# Mutating a minibinder against a peptidase M23 domain

The target, a peptidase M23 domain-containing protein from unclassified Comamonadaceae: MAQPHLVVNGGSDFSTNAHFFTLDASEPRLRDWRGQSYGVDLVQIDGLGLRAKGLQPADPRAYRIYDAHVLAPCAGRVMLAVDGLPDMQVPEMDRAHMAGNHVMLRCEQADVLLGHLSPGSVRVRVGDAIAAGVWLGSVGNSGNTGEPHLHVHAQRPGPVGAPLGGDPLPILLDGRFPVRGDRIGSP

The starting minibinder, 68 residues long: MKSADAFLLADGLVQIIVYDDDGEPQIFITRSAEILERYVKELKEKGYKVDEEKVKEAIRLLKERERR

Co-folded model of the target and the binder:
């Protein structure tokens, strides 16, 4: 039986979505990250609802979503591709690198960012034109993240010098904002 | 131009991006083959162009995962 994804961050307010703090931020450095404001963080859970082997194991490879392949959801052009940052031991965070290893793909008028990828897993380069379904990288625990998860957000293209500062675009789960606790594909 | 992309973001998870020259792109996530089929049918009825071969593949992959 296929295991569901569980939303751990998502929605249109702080109670369900920690990314929301960048939506109306006054500080310049936070405005440069405005695009993530409607971001969605997903984990995989097993038949018992557990996301990891153990309560909160330190080894990121003990998390069920770790090493999951991340694919291109559109035919598009790679706008950002960062690799080489280490996975952090749970729950340590690399706060200097918000998205960690990541790919940002321009899907026509929208830039889609796929973050916190494992070191060495990014398979594309800035400027590449790629087809939908191309393997972009794998879920890891790099950057400003407390444990392995799939981070996806969409935005309009950002201004020069702040590619992540574009207007955020909502991502809807089956027609509505996903909120913390939602199961995607759960029985 | 009115068009849409619909393909897997990860195993068992499809992202749909709907483009419209006059509005903001709309982004959706589903893992339901039934929801994906219905949504794509509605988009085509409204005149959105889709890559039919990629959509068929995404639907097939969702159905296969639903059976496992």
């Amino acid at each position: 039986m296929a295991q569901p994804h569980l939303v751990v961050n998502g929605g249109s307010d702080f109670s369900t979505n920690a990314h929301f703090f960048t939506l109306d931020a006054s500080e310049p450095r936070l405005r440069d990250w405005r695009g993530q404001s409607y971001g969605v963080d997903l984990v995989q859970i097993d038949g018992l609802g557990l996301r990891a082997k153990g309560l909160q194991p330190a080894d990121p490879r003990a998390y069920r979503i770790y090493d999951a392949h991340v694919l291109a959801p559109c035919a598009g052009r790679v706008m950002l591709a960062v690799d080489g940052l280490p996975d952090m031991q749970v729950p340590e965070m690399d706060r200097a690198h918000m998205a960690g290893n990541h790919v940002m793909l321009r899907c026509e008028q929208a830039d889609v960012l796929l973050g916190h990828l494992s070191p060495g897993s990014v398979r594309v380069r800035v400027g590449d034109a790629i087809a939908a379904g191309v393997w972009l990288g794998s879920v890891g625990n790099s950057g400003n993240t407390g444990e392995p998860h799939l981070h996806v957000h969409a935005q309009r293209p950002g201004p020069v010098g702040a590619p992540l500062g574009g207007d955020p675009l909502p991502i809807l789960l089956d027609g509505r904002f996903p909120v913390r606790g939602d199961r995607i594909g759960s029985p | 131009m009115k068009s849409a992309d619909a393909f897997l973001l990860a195993d068992g998870l499809v992202q749909i991006i709907v483009y419209d020259d006059d509005g903001e792109p709309q982004i959706f996530i589903t893992r339901s083959a039934e929801i994906l089929e219905r949504y794509v049918k509605e988009l085509k009825e409204k005149g959105y162009k889709v890559d039919e071969e990629k959509v068929k593949e995404a639907i097939r992959l969702l159905k296969e995962r639903e059976r496992r």

The site on the target combines hydrophobic residues, such as L71, P73, V152, I171 and I184, with polar ones, such as Q109, R156 and D174. The binder meets it mainly through three strands and their loops, with further contacts from two helices. All structures and binding outcomes here are computed, and none has been measured. Each step mutates the parent sequence, meaning the best binder so far, and is compared with it.

## Step 1: F7K

Is F7K a good idea or a bad idea for binding? A bad idea: predicted binding drops sharply. F7, in the binder's first strand, rests against the target's A132 and G133, whereas the lysine variant has no reliable placement. A flat ring probably covers these small residues better than a flexible, charged chain.

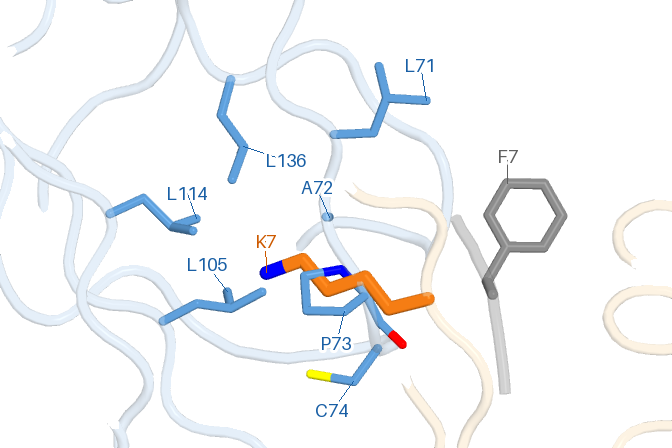
F7K overlaid on the parent pose near the target's L71, P73 and C74, with the old side chain gray, the new one orange and target residues blue. Throughout, dashed lines are the polar contacts of just the one model drawn; the description keeps to bonds found in a majority of the models.

## Step 2: L9R, E24Q and P25R

Do L9R, E24Q and P25R make a better, worse or equivalent binder? A far worse one, by prediction. The binder's L9 forms a backbone hydrogen bond with the target's L71 and packs against P73, L114 and V152. Its loop residues E24 and P25 both meet the target's R156 and L169. The variant cannot be placed with confidence. Burying an arginine or adding positive charge beside R156 could each be responsible.

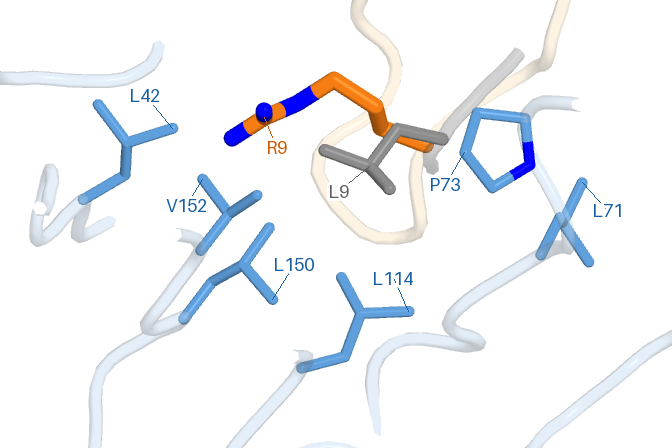
L9R overlaid on the parent pose among the target's L71, P73, L114 and V152.

## Step 3: Y19I

Can Y19I be regarded as beneficial for engaging the target? No, it is predicted to be highly detrimental. Y19, in the binder's second strand, lies against the target's C107 and E108, and with isoleucine the binding arrangement becomes uncertain. Tyrosine's reach and polar tip may suit this partly polar surface better than a short hydrocarbon branch.

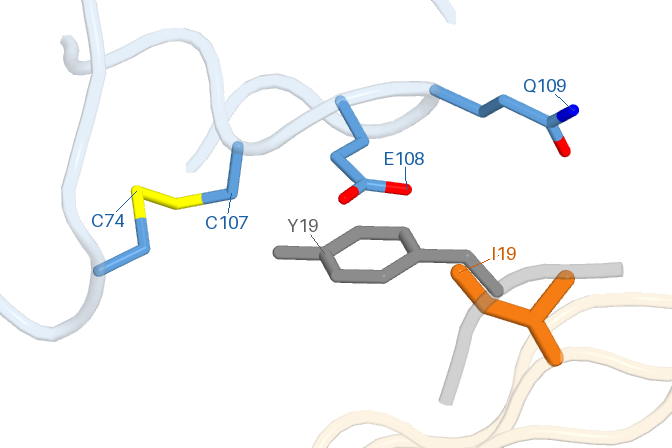
Y19I beside the target's C107, E108 and Q109.

## Step 4: A10K

Does the A10K variant bind less well than the parent sequence? Yes, it is expected to bind much less well. The first-strand A10 only grazes the target's H69 and L150, and no dependable complex emerges with lysine. Such light contacts explain little, though there may be no room here for a long, charged side chain.

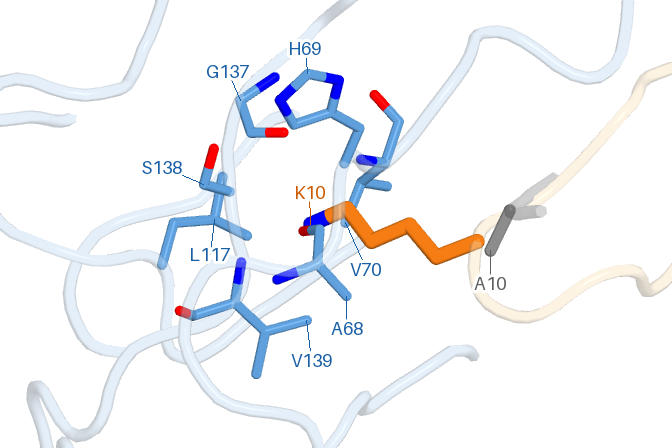
A10K overlaid on the parent pose near the target's H69, V70 and L117.

## Step 5: A6V, D20E and F28M

Would A6V, D20E and F28M together raise or lower binding? Raise it, the prediction says, so this variant becomes the parent sequence. In the first strand, V6 brushes the target's P73 as alanine did. In the third, M28 packs against the target's L172 as phenylalanine did. The loop residue D20 had no lasting contact, while the longer E20 just reaches the target's Q109. These small differences do not clearly explain the gain, and no single mutation can take the credit.

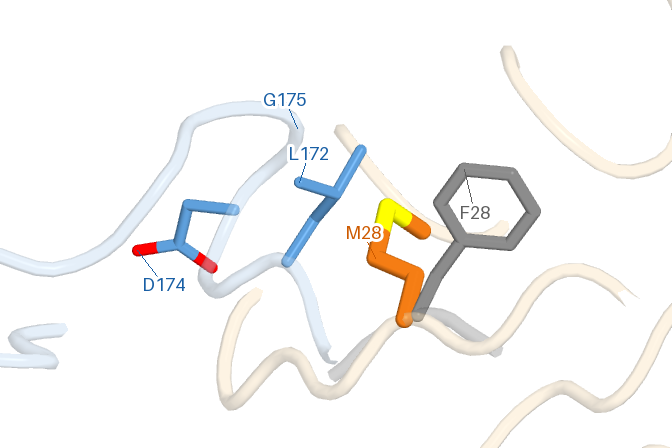
F28M beside the target's L172, D174 and G175.

## Step 6: P25I

Is P25I likely to hurt the interaction? Yes, the predicted damage is severe. The binder's P25 nestles against the target's Q109, A110, R156 and L169, but the isoleucine variant finds no convincing fit. Both side chains are nonpolar, so proline's compact ring and its restraint on the loop backbone may be what matter.

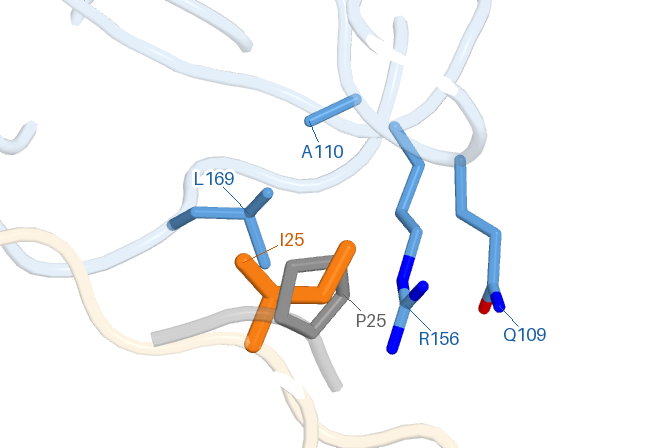
P25I among the target's Q109, A110, R156 and L169.

## Step 7: D11L, I35M and R65Q

Are D11L, I35M and R65Q a good idea or a bad one? A bad one, with a steep fall in predicted binding. The binder's loop residue D11 skims the target's H5 and H69, while its helical I35 and R65 lean on the target's D174 and A2, respectively. The variant's position is unresolved. Losing an aspartate might disturb the turn between strands, but the cause cannot be singled out.

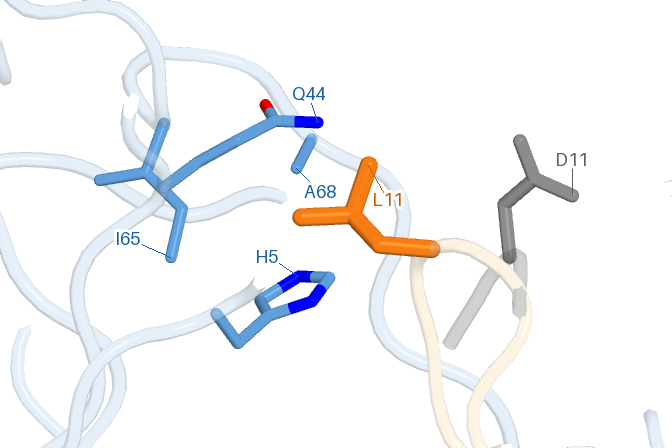
D11L near the target's H5, Q44, I65 and A68.

## Step 8: F7V

How should we rate F7V: better, worse or equivalent? Far worse, as modelled. In this parent sequence, F7 covers the target's P73 as well as A132 and G133, and valine yields no trustworthy complex. With lysine also unfavorable, the likely requirement is a broad ring, since a small hydrophobic group does not suffice.

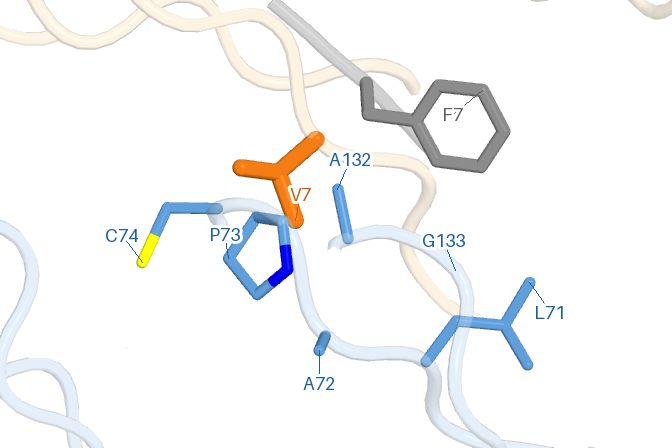
F7V overlaid on the parent pose near the target's P73, A132 and G133.

## Step 9: P25W

Does P25W benefit engagement of the target? No, it is computed to be strongly detrimental. Proline's fit against the target's Q109, A110, R156 and L169 gives way to an uncertain arrangement. Tryptophan offers more surface but, like isoleucine, is bulkier and frees the backbone, again suggesting that this loop needs a small, rigid residue.

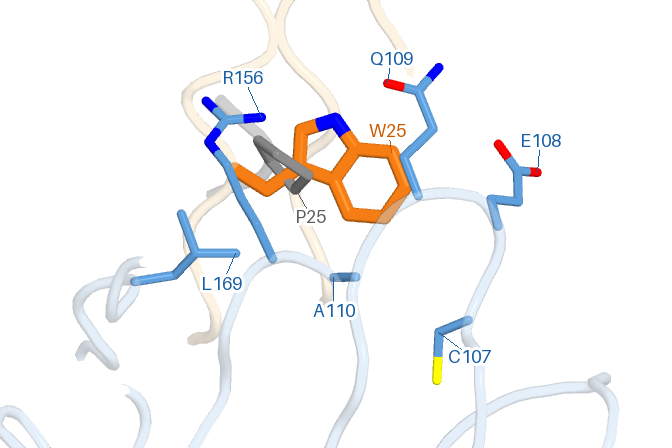
P25W near the target's Q109, A110, R156 and L169.

## Step 10: D5K, L9A and L13I

With D5K, L9A and L13I, does the design bind less well? Yes, far less well in the prediction. The binder's D5 touches the target's C74, L9 sits among P73, L114 and V152, and the second-strand L13 meets H5 and I184. No clear pose survives. Alanine could leave a hydrophobic hollow unfilled, although the charge reversal and the altered branching may also contribute.

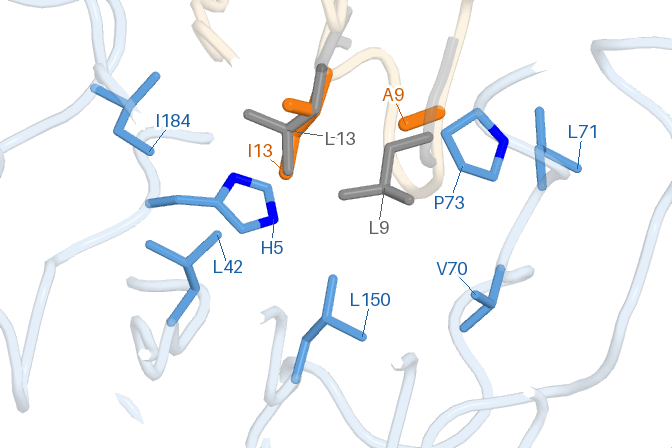
L9A and L13I near the target's H5, L42, L71, P73 and I184.

## Step 11: L8V

Relative to the parent sequence, should L8V raise or lower binding? It is expected to lower it greatly. The first-strand L8 only brushes the target's L71, A72 and P73, yet the valine variant lacks a credible placement. The contacts hardly account for so large an effect; leucine's shape may help seat the strand or support the binder's fold.

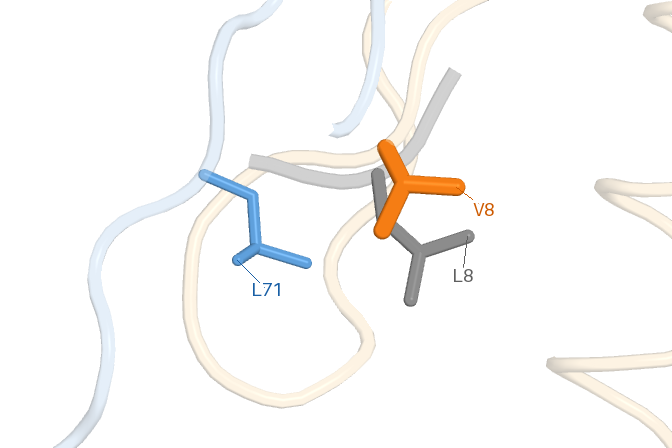
L8V beside the target's L71.

## Step 12: R31S

Is R31S likely to harm the interaction? No, it is predicted to help, and it joins the parent sequence. R31, in the loop after the binder's third strand, hydrogen-bonds to the backbone of the target's Q3 and I184 and packs against P4 and I184. Serine keeps the I184 packing and bonds to the backbone of G185 instead. Elsewhere, the binder's L13 gains contact with the target's L42. A short polar side chain may let the binder settle more snugly.

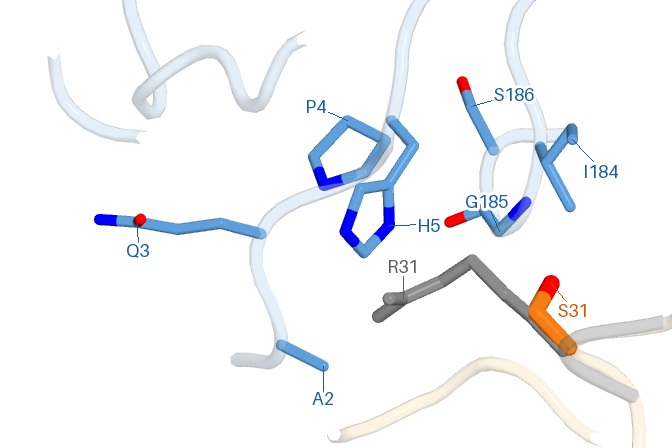
R31S near the target's Q3, P4, I184 and G185.

## Step 13: I29W, T30R and E66W

Good idea or bad: I29W, T30R and E66W? Bad, since predicted binding falls a long way. In the third strand, I29 packs against the target's I171 and L173 and makes backbone hydrogen bonds with L172 and D174, while T30 also bonds to D174. The binder's helical E66 scarcely meets the target's A2. The variant has no settled pose. Larger residues might pry the paired backbones apart, though their individual effects are unknown.

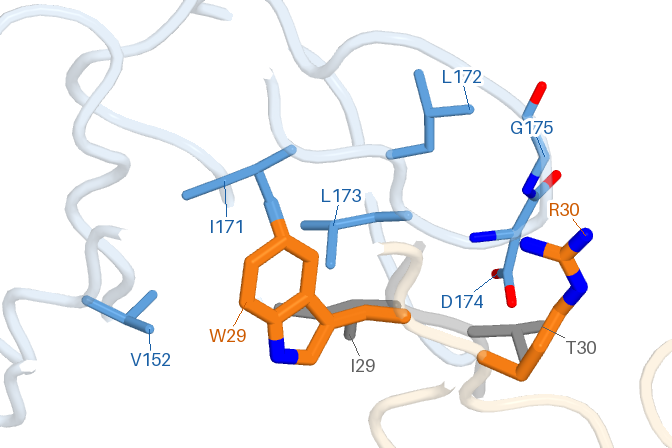
I29W and T30R along the target's I171, L172, L173 and D174.

## Step 14: L8I

Does L8I give a better, worse or equivalent binder? A worse one, according to the prediction. L8 now packs against the target's L71, as does isoleucine, and the binder's F7 gains contact with the target's C74. The contacts therefore do not explain the decline. Isoleucine and valine both branch next to the backbone, a shape this position may tolerate poorly.

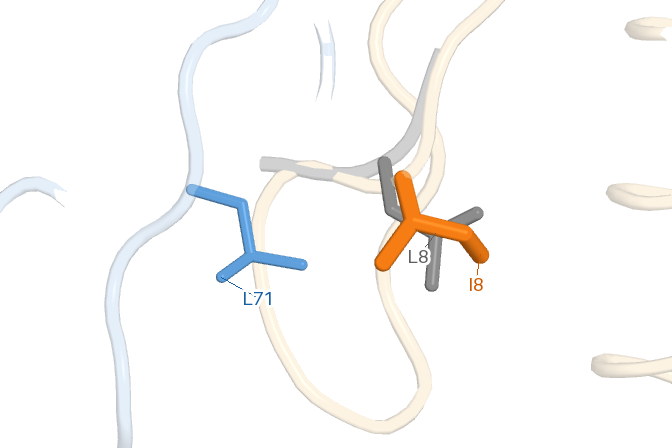
L8I beside the target's L71.

## Step 15: Q15D, I27T and R68K

Can Q15D, I27T and R68K be considered beneficial? No, they are modelled as very detrimental. The second-strand Q15 rests on the target's P73. The third-strand I27 packs against the target's A154, L169 and I171, with a backbone bond to L172, and the binder's terminal R68 pairs its backbone with the target's M1 and A2. The variant's placement is doubtful. Added polarity against nonpolar surfaces at positions 15 and 27 is a plausible, unisolated cause.

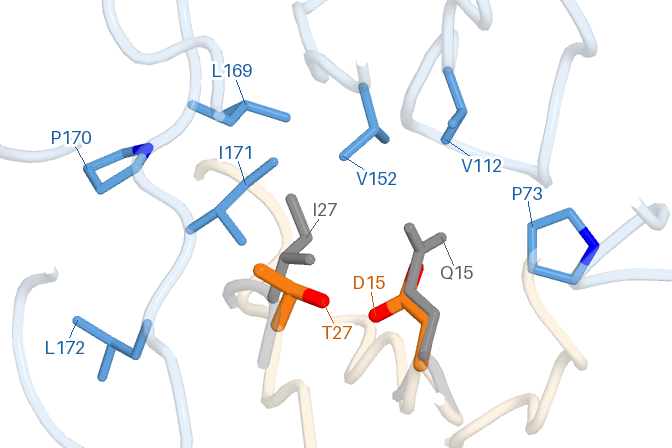
I27T and Q15D overlaid on the parent pose near the target's P73, L169, I171 and L172.

## Step 16: D5Y, I35R and E66N

Does the variant with D5Y, I35R and E66N bind less well than the parent sequence? Yes, much less well, as computed. The binder's D5 contacts the target's C74, I35 contacts D174, and E66 lightly touches A2. Arginine might in principle pair with D174, but no reliable complex appears. These contacts do not reveal which mutation matters.

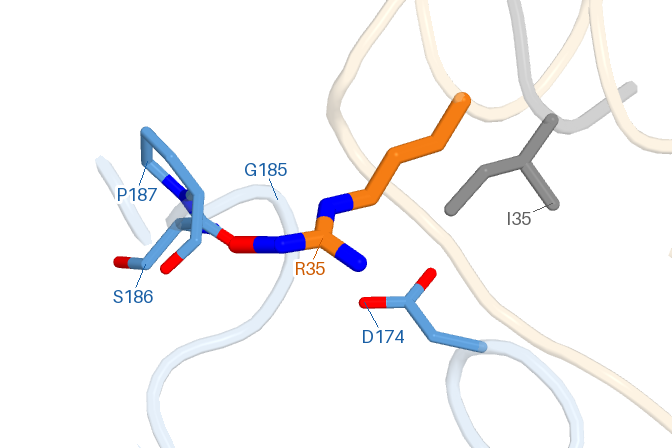
I35R near the target's D174, G185 and S186.

## Step 17: A4V, D5L and S31P

Would we expect A4V, D5L and S31P to raise or lower binding? To lower it, and by a wide predicted margin. The binder's first-strand A4 has no consistent target contact, D5 meets the target's C74, and S31 engages I184 and G185. The variant finds no secure position. Proline cannot donate serine's hydrogen bond and stiffens the loop, but the other mutations may share the blame.

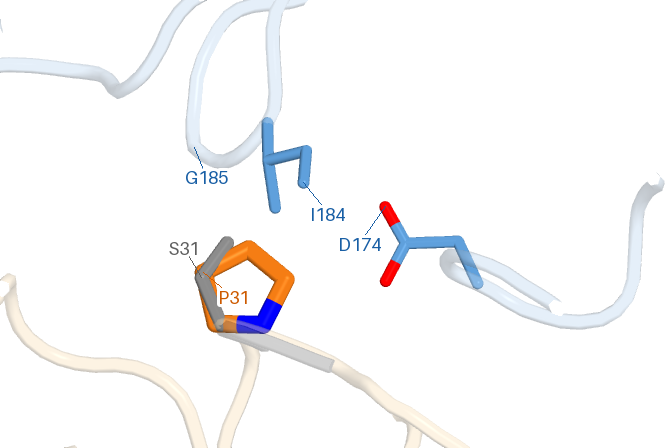
S31P overlaid on the parent pose near the target's D174, I184 and G185.

## Step 18: P25K, K54R and E66A

Are P25K, K54R and E66A likely to hurt the interaction? Yes, the expected loss is large. The binder's P25 packs against the target's Q109, A110 and L169. In its second helix, K54 has no persistent target contact and E66 grazes the target's A2. The variant cannot be confidently positioned. Losing proline is the leading suspect, given P25I and P25W, though this step does not isolate it.

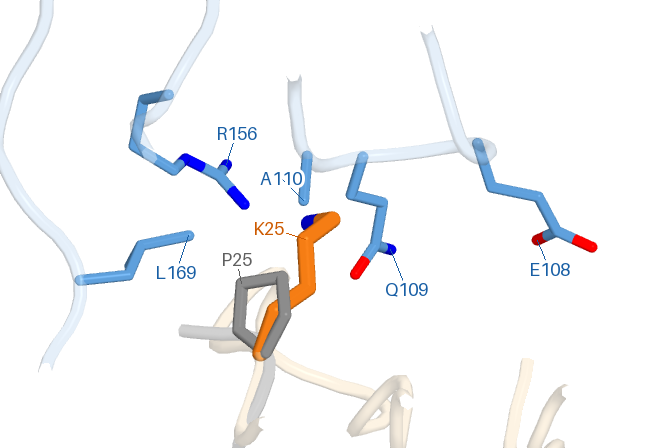
P25K overlaid on the parent pose near the target's Q109, A110, R156 and L169.

## What this target wants from a binder

The best design comes from step 12 and carries A6V, D20E, F28M and R31S. It is predicted to bind far better than the starting sequence, with a confidently modelled interface.

Its sequence: MKSADVFLLADGLVQIIVYEDDGEPQIMITSSAEILERYVKELKEKGYKVDEEKVKEAIRLLKERERR

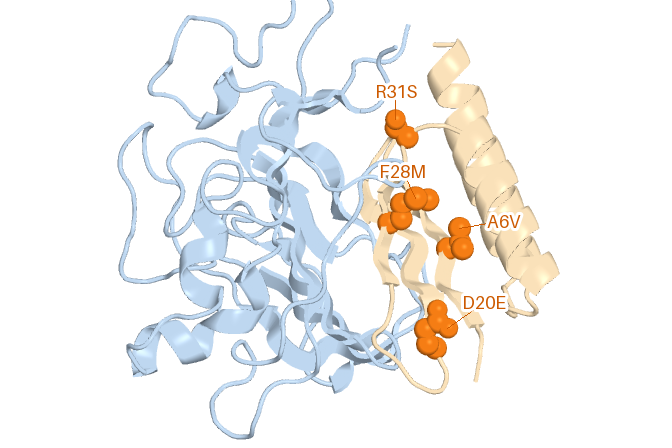
The whole final complex, with the target pale blue, the binder pale orange and side chains that differ from the start as orange spheres.

The predictions favor a binder that pairs its backbone with the target: L9 with the target's L71, I27 with L172, and I29 with L172 and D174. Nonpolar side chains accompany these bonds, with L9 on the target's P73 and both isoleucines on I171, while the binder's T30 adds a hydrogen bond to D174. These binder positions were mutated only in groups, so their individual needs remain inferred.

Single mutations give firmer guidance. The predictions favor an aromatic ring at binder position 7 over the target's P73 and A132, leucine at 8 beside L71, a small residue at 10, tyrosine at 19 along C107 to Q109, and proline at 25 against A110 and L169. At 31, they prefer a short serine, bonded to the target's G185 backbone, to arginine. V6, E20 and M28 are supported as a set, with E20's backbone bonding to the target's Q109 in the final model.

The changes to avoid, by prediction, are lysine at binder position 7 or 10, small aliphatic replacements for the rings at 7 and 19, branching next to the backbone at 8, and bulkier substitutes for P25. Light contact is no guarantee that a position is free to change, as A10 and L8 show.